A tryptophan on one of the target's helices lay at the centre of the site, where CDR1 and CDR3 of the starting nanobody (VHH) met. The target was an antitoxin from unclassified Chloroflexota, possibly a single domain of it. All structures were predicted, and every binding outcome was computed from their interfaces rather than measured.

Target sequence: MTGEDFDELVKLLRDLRRKTGILAELFPVVSLWQREFTSEQKRAIKDVDEAWEKFHQKARVLGGLVD

Starting nanobody: QVQLQESGGGSVQAGGSLRLSCVASGSSFIILNADWYRQAPGKQRELVAGISLGGRTTYGDFVKGRFTISRDNAKNTVYLQMDSLKPEDTAVYYCAAPILYLDASLRYYWGHGTQVTVSS

Predicted complex (target, then binder):
């Protein structure tokens, strides 16, 4: 893993942690089971899904993590 | 502690169907992206299907049209409906997911696996 690859992985992880923190504050565990989400909740879900995908794809490419 | 527990595996004839379940035990957590993987003896583990927290799905190239991933967040459960099964689908199937806790910690878990055997 190169230094640039490591810096990118750290950046993606930091972004993921920030967005999961926002999600956790907006979604007490009980309220996550609601059928209708506010616009803020929908945005937080989308942001976490996108951040996870970027992080997970990078980790797979660099380490063969899940394969 | 959270555990991912697969169930629903078993033996079926070619052309048959199975529904796998992956249940997260415990409380005070959110399952983010959940994936199903499979591994046959002597082969590398491969992605079967994934579903994001928001419900977006992905499938391995070999799966399109035959399997369907879904989730029920109220039950902390992810499903894999497998139709039109072929002998080459024989493998141990695993679920895996990153889990977010209320204290904002994030951890990735694997289930123990469930055997699927498809006879010709």
């Amino acid at each position: 893993m190169t230094g640039e690859d490591f810096d990118e992985l750290v950046k993606l992880l930091r972004d993921l942690r920030r967005k999961t923190g926002i999600l956790a504050e907006l979604f007490p565990v009980v309220s996550l089971w609601q059928r209708e989400f506010t616009s803020e909740q929908k945005r937080a879900i989308k942001d976490v899904d996108e951040a996870w995908e970027k992080f997970h794809q990078k980790a797979r490419v660099l380490g063969g993590l899940v394969d | 502690q959270v555990q991912l527990q697969e169930s629903g595996g078993g033996s079926v004839q070619a052309g048959g169907s199975l529904r796998l379940s992956c249940v997260a035990s415990g409380s005070s957590f959110i399952i983010l992206n959940a994936d199903w993987y499979r591994q046959a003896p002597g082969k590398q583990r491969e992605l079967v299907a994934g579903i994001s927290l928001g419900g977006r799905t992905t499938y391995g190239d070999f799966v399109k049209g035959r399997f369907t991933i879904s989730r029920d967040n109220a039950k902390n459960t992810v499903y894999l409906q497998m139709d039109s099964l072929k002998p080459e689908d024989t493998a141990v199937y695993y679920c895996a997911a990153p889990i977010l806790y209320l204290d904002a910690s994030l951890r990735y878990y694997w289930g123990h696996g469930t055997q699927v055997t498809v006879s010709s």

That tryptophan, target Trp52, contacted binder Asn33, Pro98 and Tyr108, while CDR2 hydrogen-bonded to target Asp49. Numbering ran sequentially along each chain. All mutations were made in the binder, on the best design so far (the template).

## Mutant 1

Serine 52 to tyrosine with arginine 107 to glutamate tended to improve predicted binding. In CDR2, Ser52 had hydrogen-bonded to target Asp49; the tyrosine gave up that bond but lay against both Asp49 and Glu53. Its broader surface may have helped, although the CDR3 charge reversal at position 107, which had no steady contact before or after, was not tested separately. This mutant became the template.

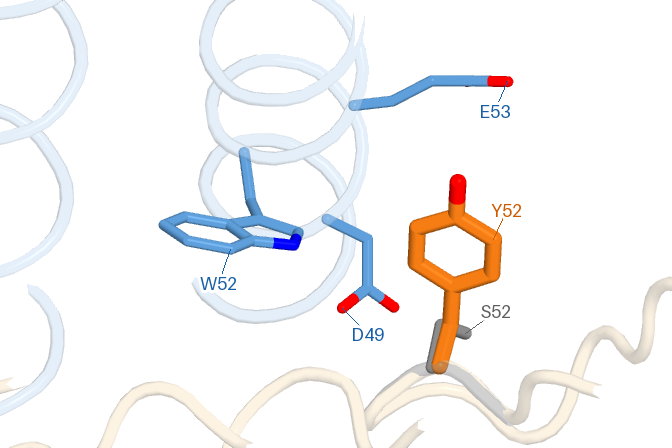
Serine 52 (gray) to tyrosine (orange), with target Asp49, Trp52 and Glu53 (blue). Each close-up shows one of several predicted models, with close polar atoms joined by dashes; the text goes by what most predictions agree on, which may be fewer bonds.

## Mutant 2

The mutant combining isoleucine 30 to asparagine, asparagine 33 to histidine and leucine 106 to isoleucine was predicted to lose affinity. In CDR1, Ile30 had rested on target Leu23 and Leu32, whereas the polar asparagine only grazed Leu32. Binder His33 still met target Trp52 but lacked Asn33's hydrogen bond. These losses perhaps outweighed the reach of binder Ile106 to target Thr20, and the template was kept.

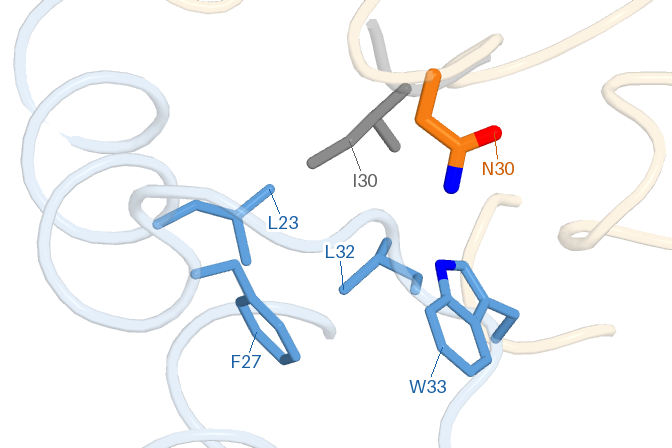
Isoleucine 30 to asparagine, with target Leu23, Phe27, Leu32 and Trp33.

## Mutant 3

Leucine 32 to phenylalanine, leucine 53 to isoleucine and leucine 102 to lysine produced far looser modelled binding than the template. Binder Leu32 had contacted target Val48, binder Leu53 had covered target Trp33 and Ile45, and binder Leu102 had been peripheral. Added bulk or altered branching may have spoiled the hydrophobic fit, but the mutant could not be placed reliably.

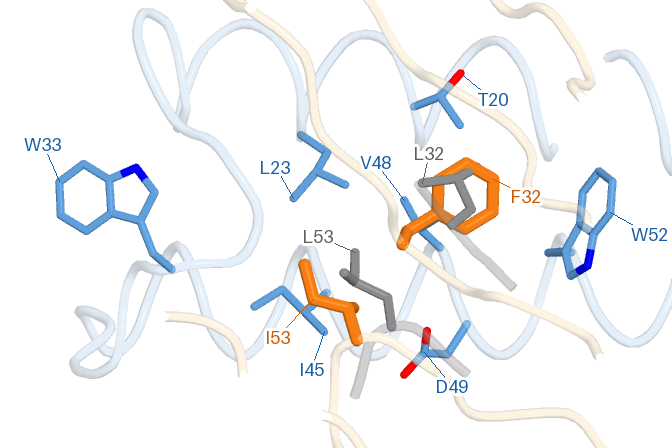
Leucine 53 to isoleucine and leucine 32 to phenylalanine, near target Trp33, Ile45 and Val48.

## Mutant 4

Tyrosine 52 to arginine, proline 98 to isoleucine and tyrosine 108 to leucine seemed to diminish predicted affinity greatly. Binder Pro98 and Tyr108 had both bordered target Trp52, and binder Tyr52 had covered the neighbouring acidic residues. No dependable complex emerged, possibly because three rings were removed from this patch at once.

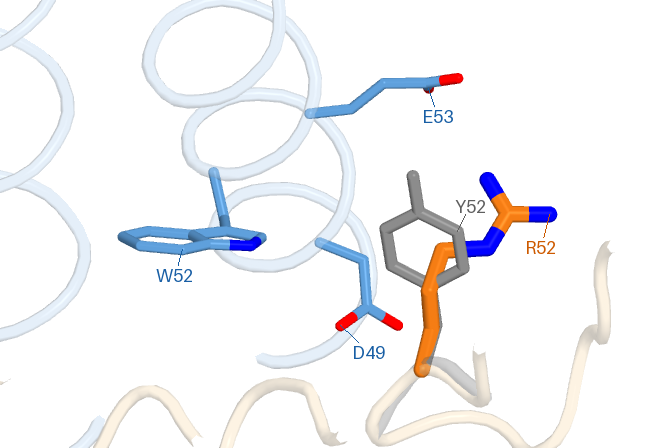
Tyrosine 52 to arginine, laid onto the template's pose, with target Asp49, Trp52 and Glu53.

## Mutant 5

Tyrosine 52 to threonine with proline 98 to phenylalanine worsened computed binding sharply. The binding mode became uncertain. Threonine was perhaps too short to span target Asp49 and Glu53, and phenylalanine may have crowded target Trp52 where proline had fitted.

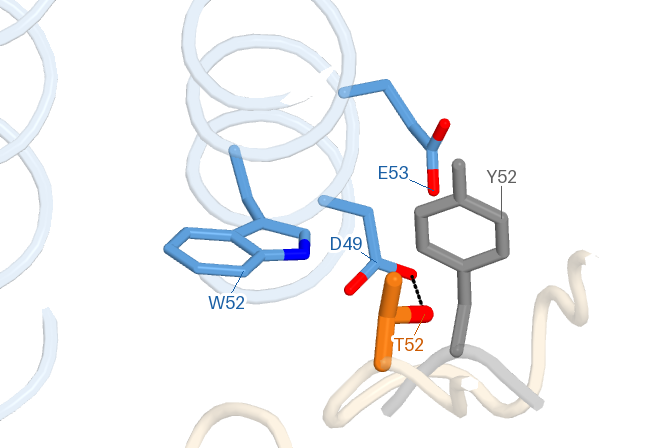
Tyrosine 52 to threonine, beside target Asp49, Trp52 and Glu53.

## Mutant 6

The mutant pairing isoleucine 30 to asparagine with leucine 106 to isoleucine was expected to lose much affinity. The original residues had engaged target Leu23, Leu32 and Leu16, and no convincing arrangement replaced those contacts. Mutant 2 differed only in carrying His33 and fell less far, suggesting that the histidine softened the loss.

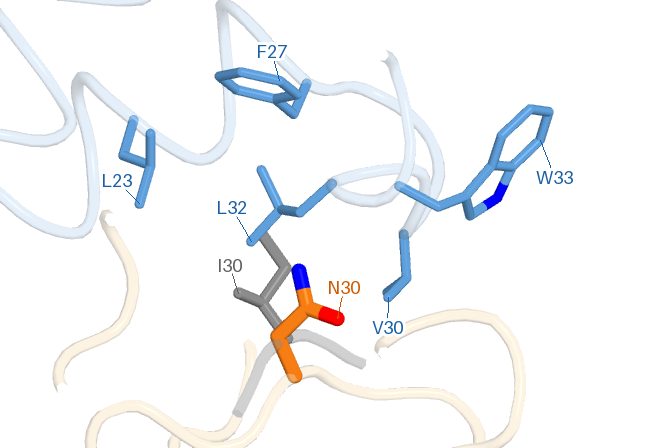
Isoleucine 30 to asparagine, among target Leu23, Phe27, Val30, Leu32 and Trp33.

## Mutant 7

Compared with the template, aspartate 35 to threonine, leucine 53 to tyrosine and tyrosine 101 to tryptophan produced much looser predicted binding. Binder Asp35 and Tyr101 had only brushed target His56 and Ala24, respectively. Binder Leu53 had been closely engaged with target Trp33 and Ile45, so an oversized tyrosine was a plausible cause, though no reliable structure confirmed it.

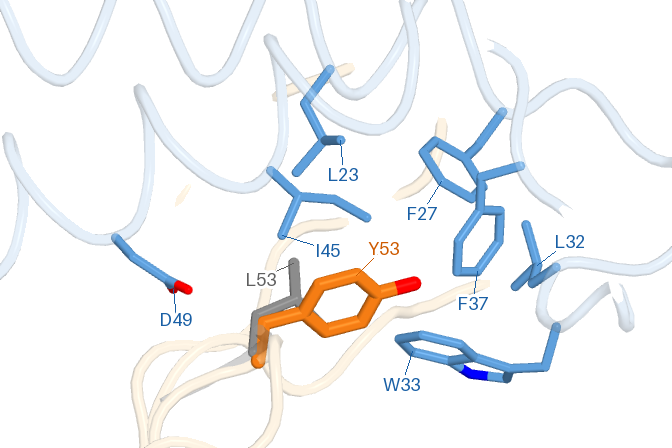
Leucine 53 to tyrosine, laid onto the template's pose, near target Trp33, Ile45 and Asp49.

## Mutant 8

Isoleucine 30 to valine with aspartate 35 to threonine appeared to diminish modelled affinity severely. Shortening residue 30 might have weakened its hold on target Leu23 and Leu32, while threonine removed a charge near target His56. The docking was unresolved, and these modest changes did not readily explain so large a loss.

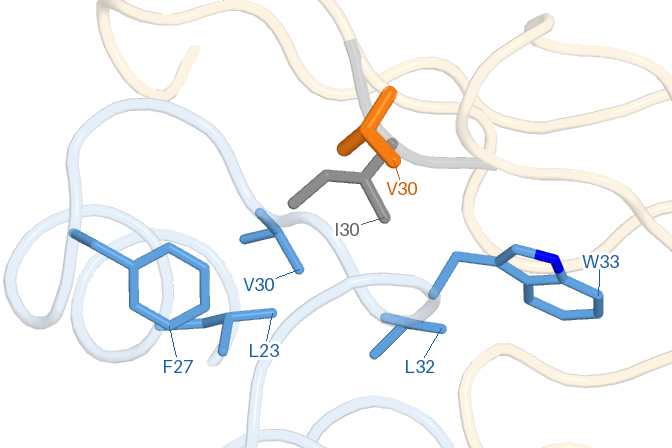
Isoleucine 30 to valine, with target Leu23, Phe27, Leu32 and Trp33.

## Mutant 9

Proline 98 to phenylalanine with alanine 104 to glycine made predicted binding far worse. Binder Pro98 had abutted target Trp52, whereas binder Ala104 had merely skimmed target Gly21 and Ala24. As in mutant 5, phenylalanine came without a well-defined complex, consistent with crowding, although glycine could also have loosened CDR3. Mutant 1 remained the template.

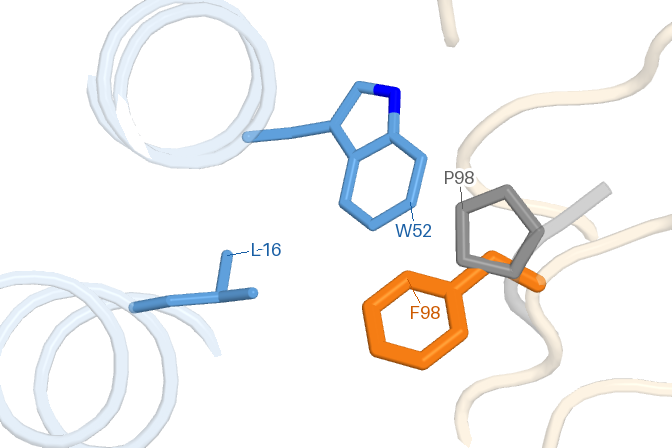
Proline 98 to phenylalanine, with target Leu16 and Trp52.

## Mutant 10

The mutant carrying asparagine 33 to histidine and proline 98 to leucine was predicted to gain affinity. Both new residues stayed against target Trp52, and His33 preserved the hydrogen bond to it. Elsewhere, framework Tyr37 gained a hydrogen bond to target His56, framework Leu47 met target Arg60, and binder Leu106 reached target Thr20, while binder Ile30 and Leu100 left target Leu23. The pair apparently reseated the nanobody so that more of its framework took part. Both mutations entered the template.

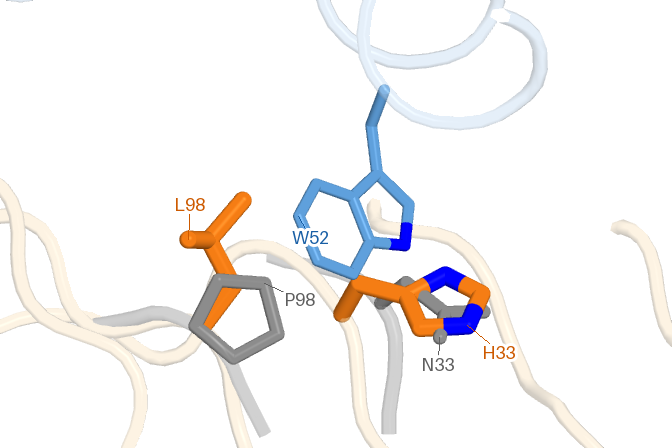
Asparagine 33 to histidine and proline 98 to leucine, around target Trp52.

## Mutant 11

Leucine 32 to valine, glycine 54 to histidine and leucine 98 to glutamine produced far looser computed binding than the new template. Binder Leu32 had made only glancing contacts, but the Gly54 backbone had hydrogen-bonded to target Asp49. Histidine may have distorted that turn, and polar glutamine probably suited target Trp52 less than leucine had. The model was too uncertain to distinguish these possibilities.

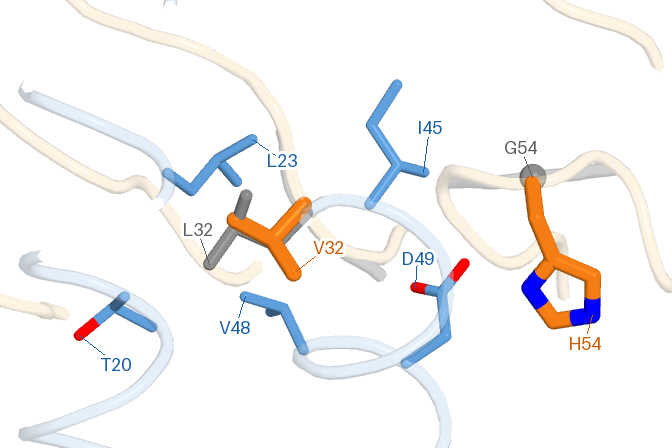
Glycine 54 to histidine and leucine 32 to valine, near target Ile45, Val48 and Asp49.

## Mutant 12

Leucine 106 to isoleucine with tyrosine 108 to glycine seemed to diminish predicted affinity steeply. Binder Ile106 kept target Thr20 but lost Leu16, and glycine left no ring to lie against target Trp52. Framework contacts with target His56, Arg60 and Asp67 also disappeared, although binder Leu100 regained target Leu23. The tyrosine may therefore have braced the wider interface. Neither mutation was retained.

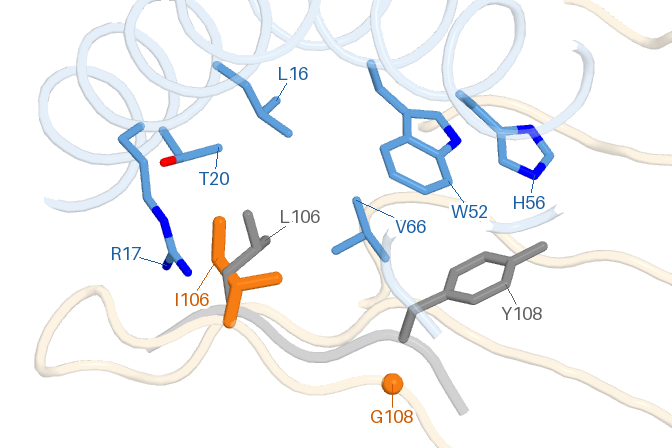
Leucine 106 to isoleucine and tyrosine 108 to glycine, with target Leu16, Thr20 and Trp52.

## Mutant 13

Isoleucine 30 to asparagine, tyrosine 101 to phenylalanine and leucine 106 to isoleucine together tended to improve modelled binding. Binder Ile106 added target Arg17 to its contacts with Leu16 and Thr20, while binder Asn30 kept target Leu32 but released Trp33. Residue 101 had no steady partner in either form. Framework Leu47 and Trp110 gained target His56 and Leu65, respectively. Two of these mutations had fared badly in mutants 2 and 6, so their effect presumably depended on context, such as binder Leu98 or Phe101. All three were carried forward.

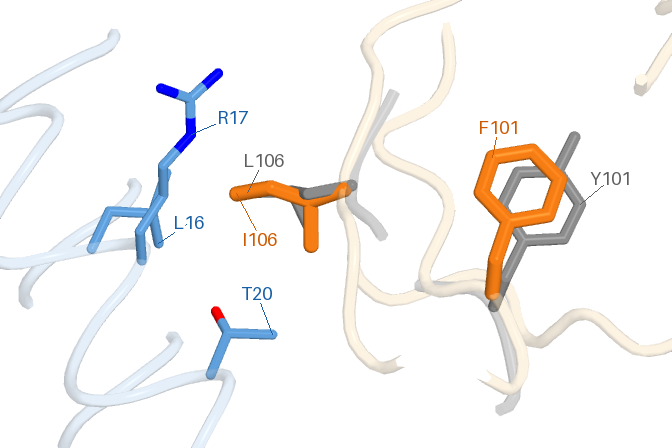
Leucine 106 to isoleucine and tyrosine 101 to phenylalanine, with target Leu16, Arg17 and Thr20.

## Mutant 14

The mutant with leucine 53 to phenylalanine, arginine 56 to threonine and leucine 98 to phenylalanine was expected to lose affinity heavily. Threonine could not reproduce the salt bridge from binder Arg56 to target Glu53. The phenylalanines may also have overfilled the spaces beside target Leu32, Ile45 and Trp52, though their positions could not be established.

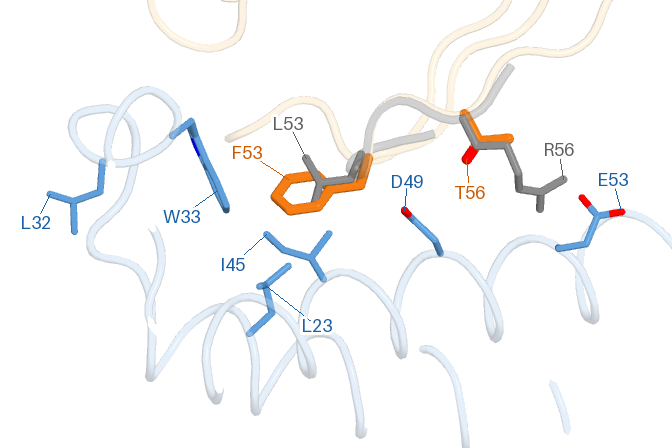
Leucine 53 to phenylalanine and arginine 56 to threonine, near target Leu32, Ile45 and Glu53.

## Mutant 15

Relative to the template, tyrosine 52 to aspartate with arginine 56 to asparagine produced much looser predicted binding. The pair removed both the ring covering target Asp49, Trp52 and Glu53 and the salt bridge to Glu53. No trustworthy placement was found, plausibly because a more negative CDR2 faced an acidic surface.

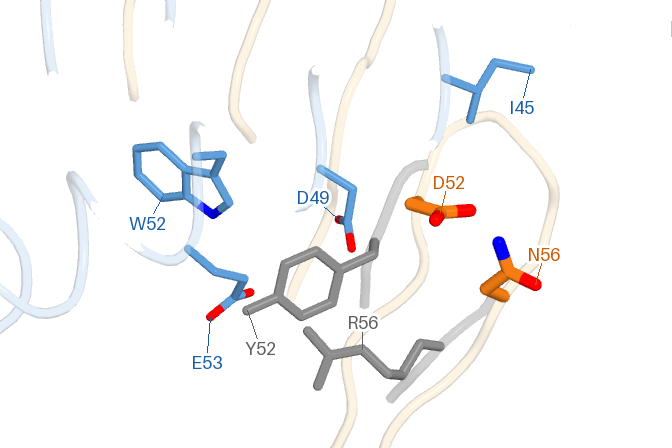
Tyrosine 52 to aspartate and arginine 56 to asparagine, with target Asp49, Trp52 and Glu53.

## Mutant 16

Arginine 56 to asparagine with leucine 98 to isoleucine seemed to diminish computed affinity greatly. The charged partner of target Glu53 was again removed, and isoleucine, which branches nearer the backbone, may have fitted target Trp52 less well than leucine. The complex was poorly defined, and the template stood.

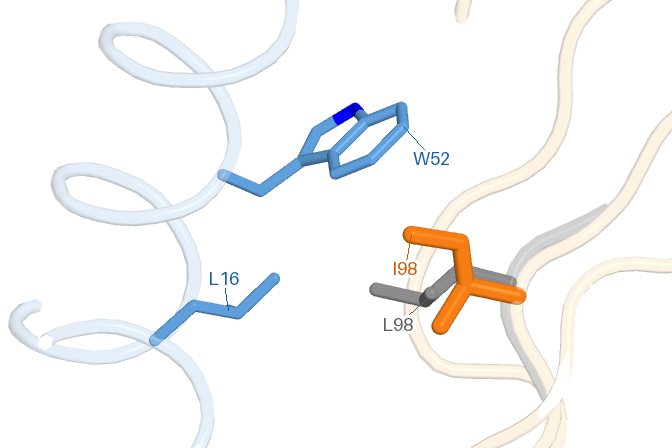
Leucine 98 to isoleucine, with target Leu16 and Trp52.

## Final design and target preferences

Mutant 13 was the best design overall, with a confidently modelled interface and far better predicted binding than the start. It carried the new residues Asn30, His33, Tyr52, Leu98, Phe101, Ile106 and Glu107.

Final nanobody: QVQLQESGGGSVQAGGSLRLSCVASGSSFNILHADWYRQAPGKQRELVAGIYLGGRTTYGDFVKGRFTISRDNAKNTVYLQMDSLKPEDTAVYYCAALILFLDASIEYYWGHGTQVTVSS

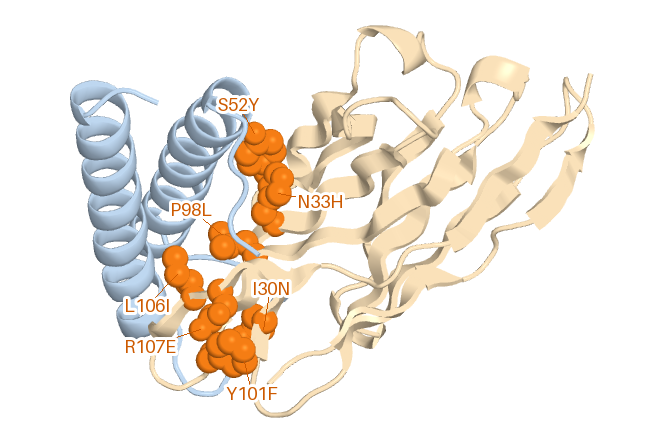
The final complex, with the target pale blue, the binder pale orange and side chains differing from the start as orange spheres.

The predictions favored surrounding target Trp52 with a hydrogen-bonding histidine at binder position 33, leucine at 98 and aromatic rings at 52 and 108. In CDR2, they favored Leu53 against target Leu32 and Ile45, backbone hydrogen bonds from Leu53 and Gly54 to target Asp49, and a positive Arg56 opposite target Glu53. An aliphatic residue at binder position 106 covered target Leu16, Arg17 and Thr20. Framework Tyr37, Leu47 and Trp110 extended the interface over target His56, Arg60 and the C-terminal loop.

Because mutations came in groups, the changes to avoid could only be inferred. The predictions disfavored combinations that placed phenylalanine, isoleucine or glutamine at binder position 98, replaced its Leu53 or Gly54, removed the tyrosine ring at 52 or 108, or took away the positive charge at 56.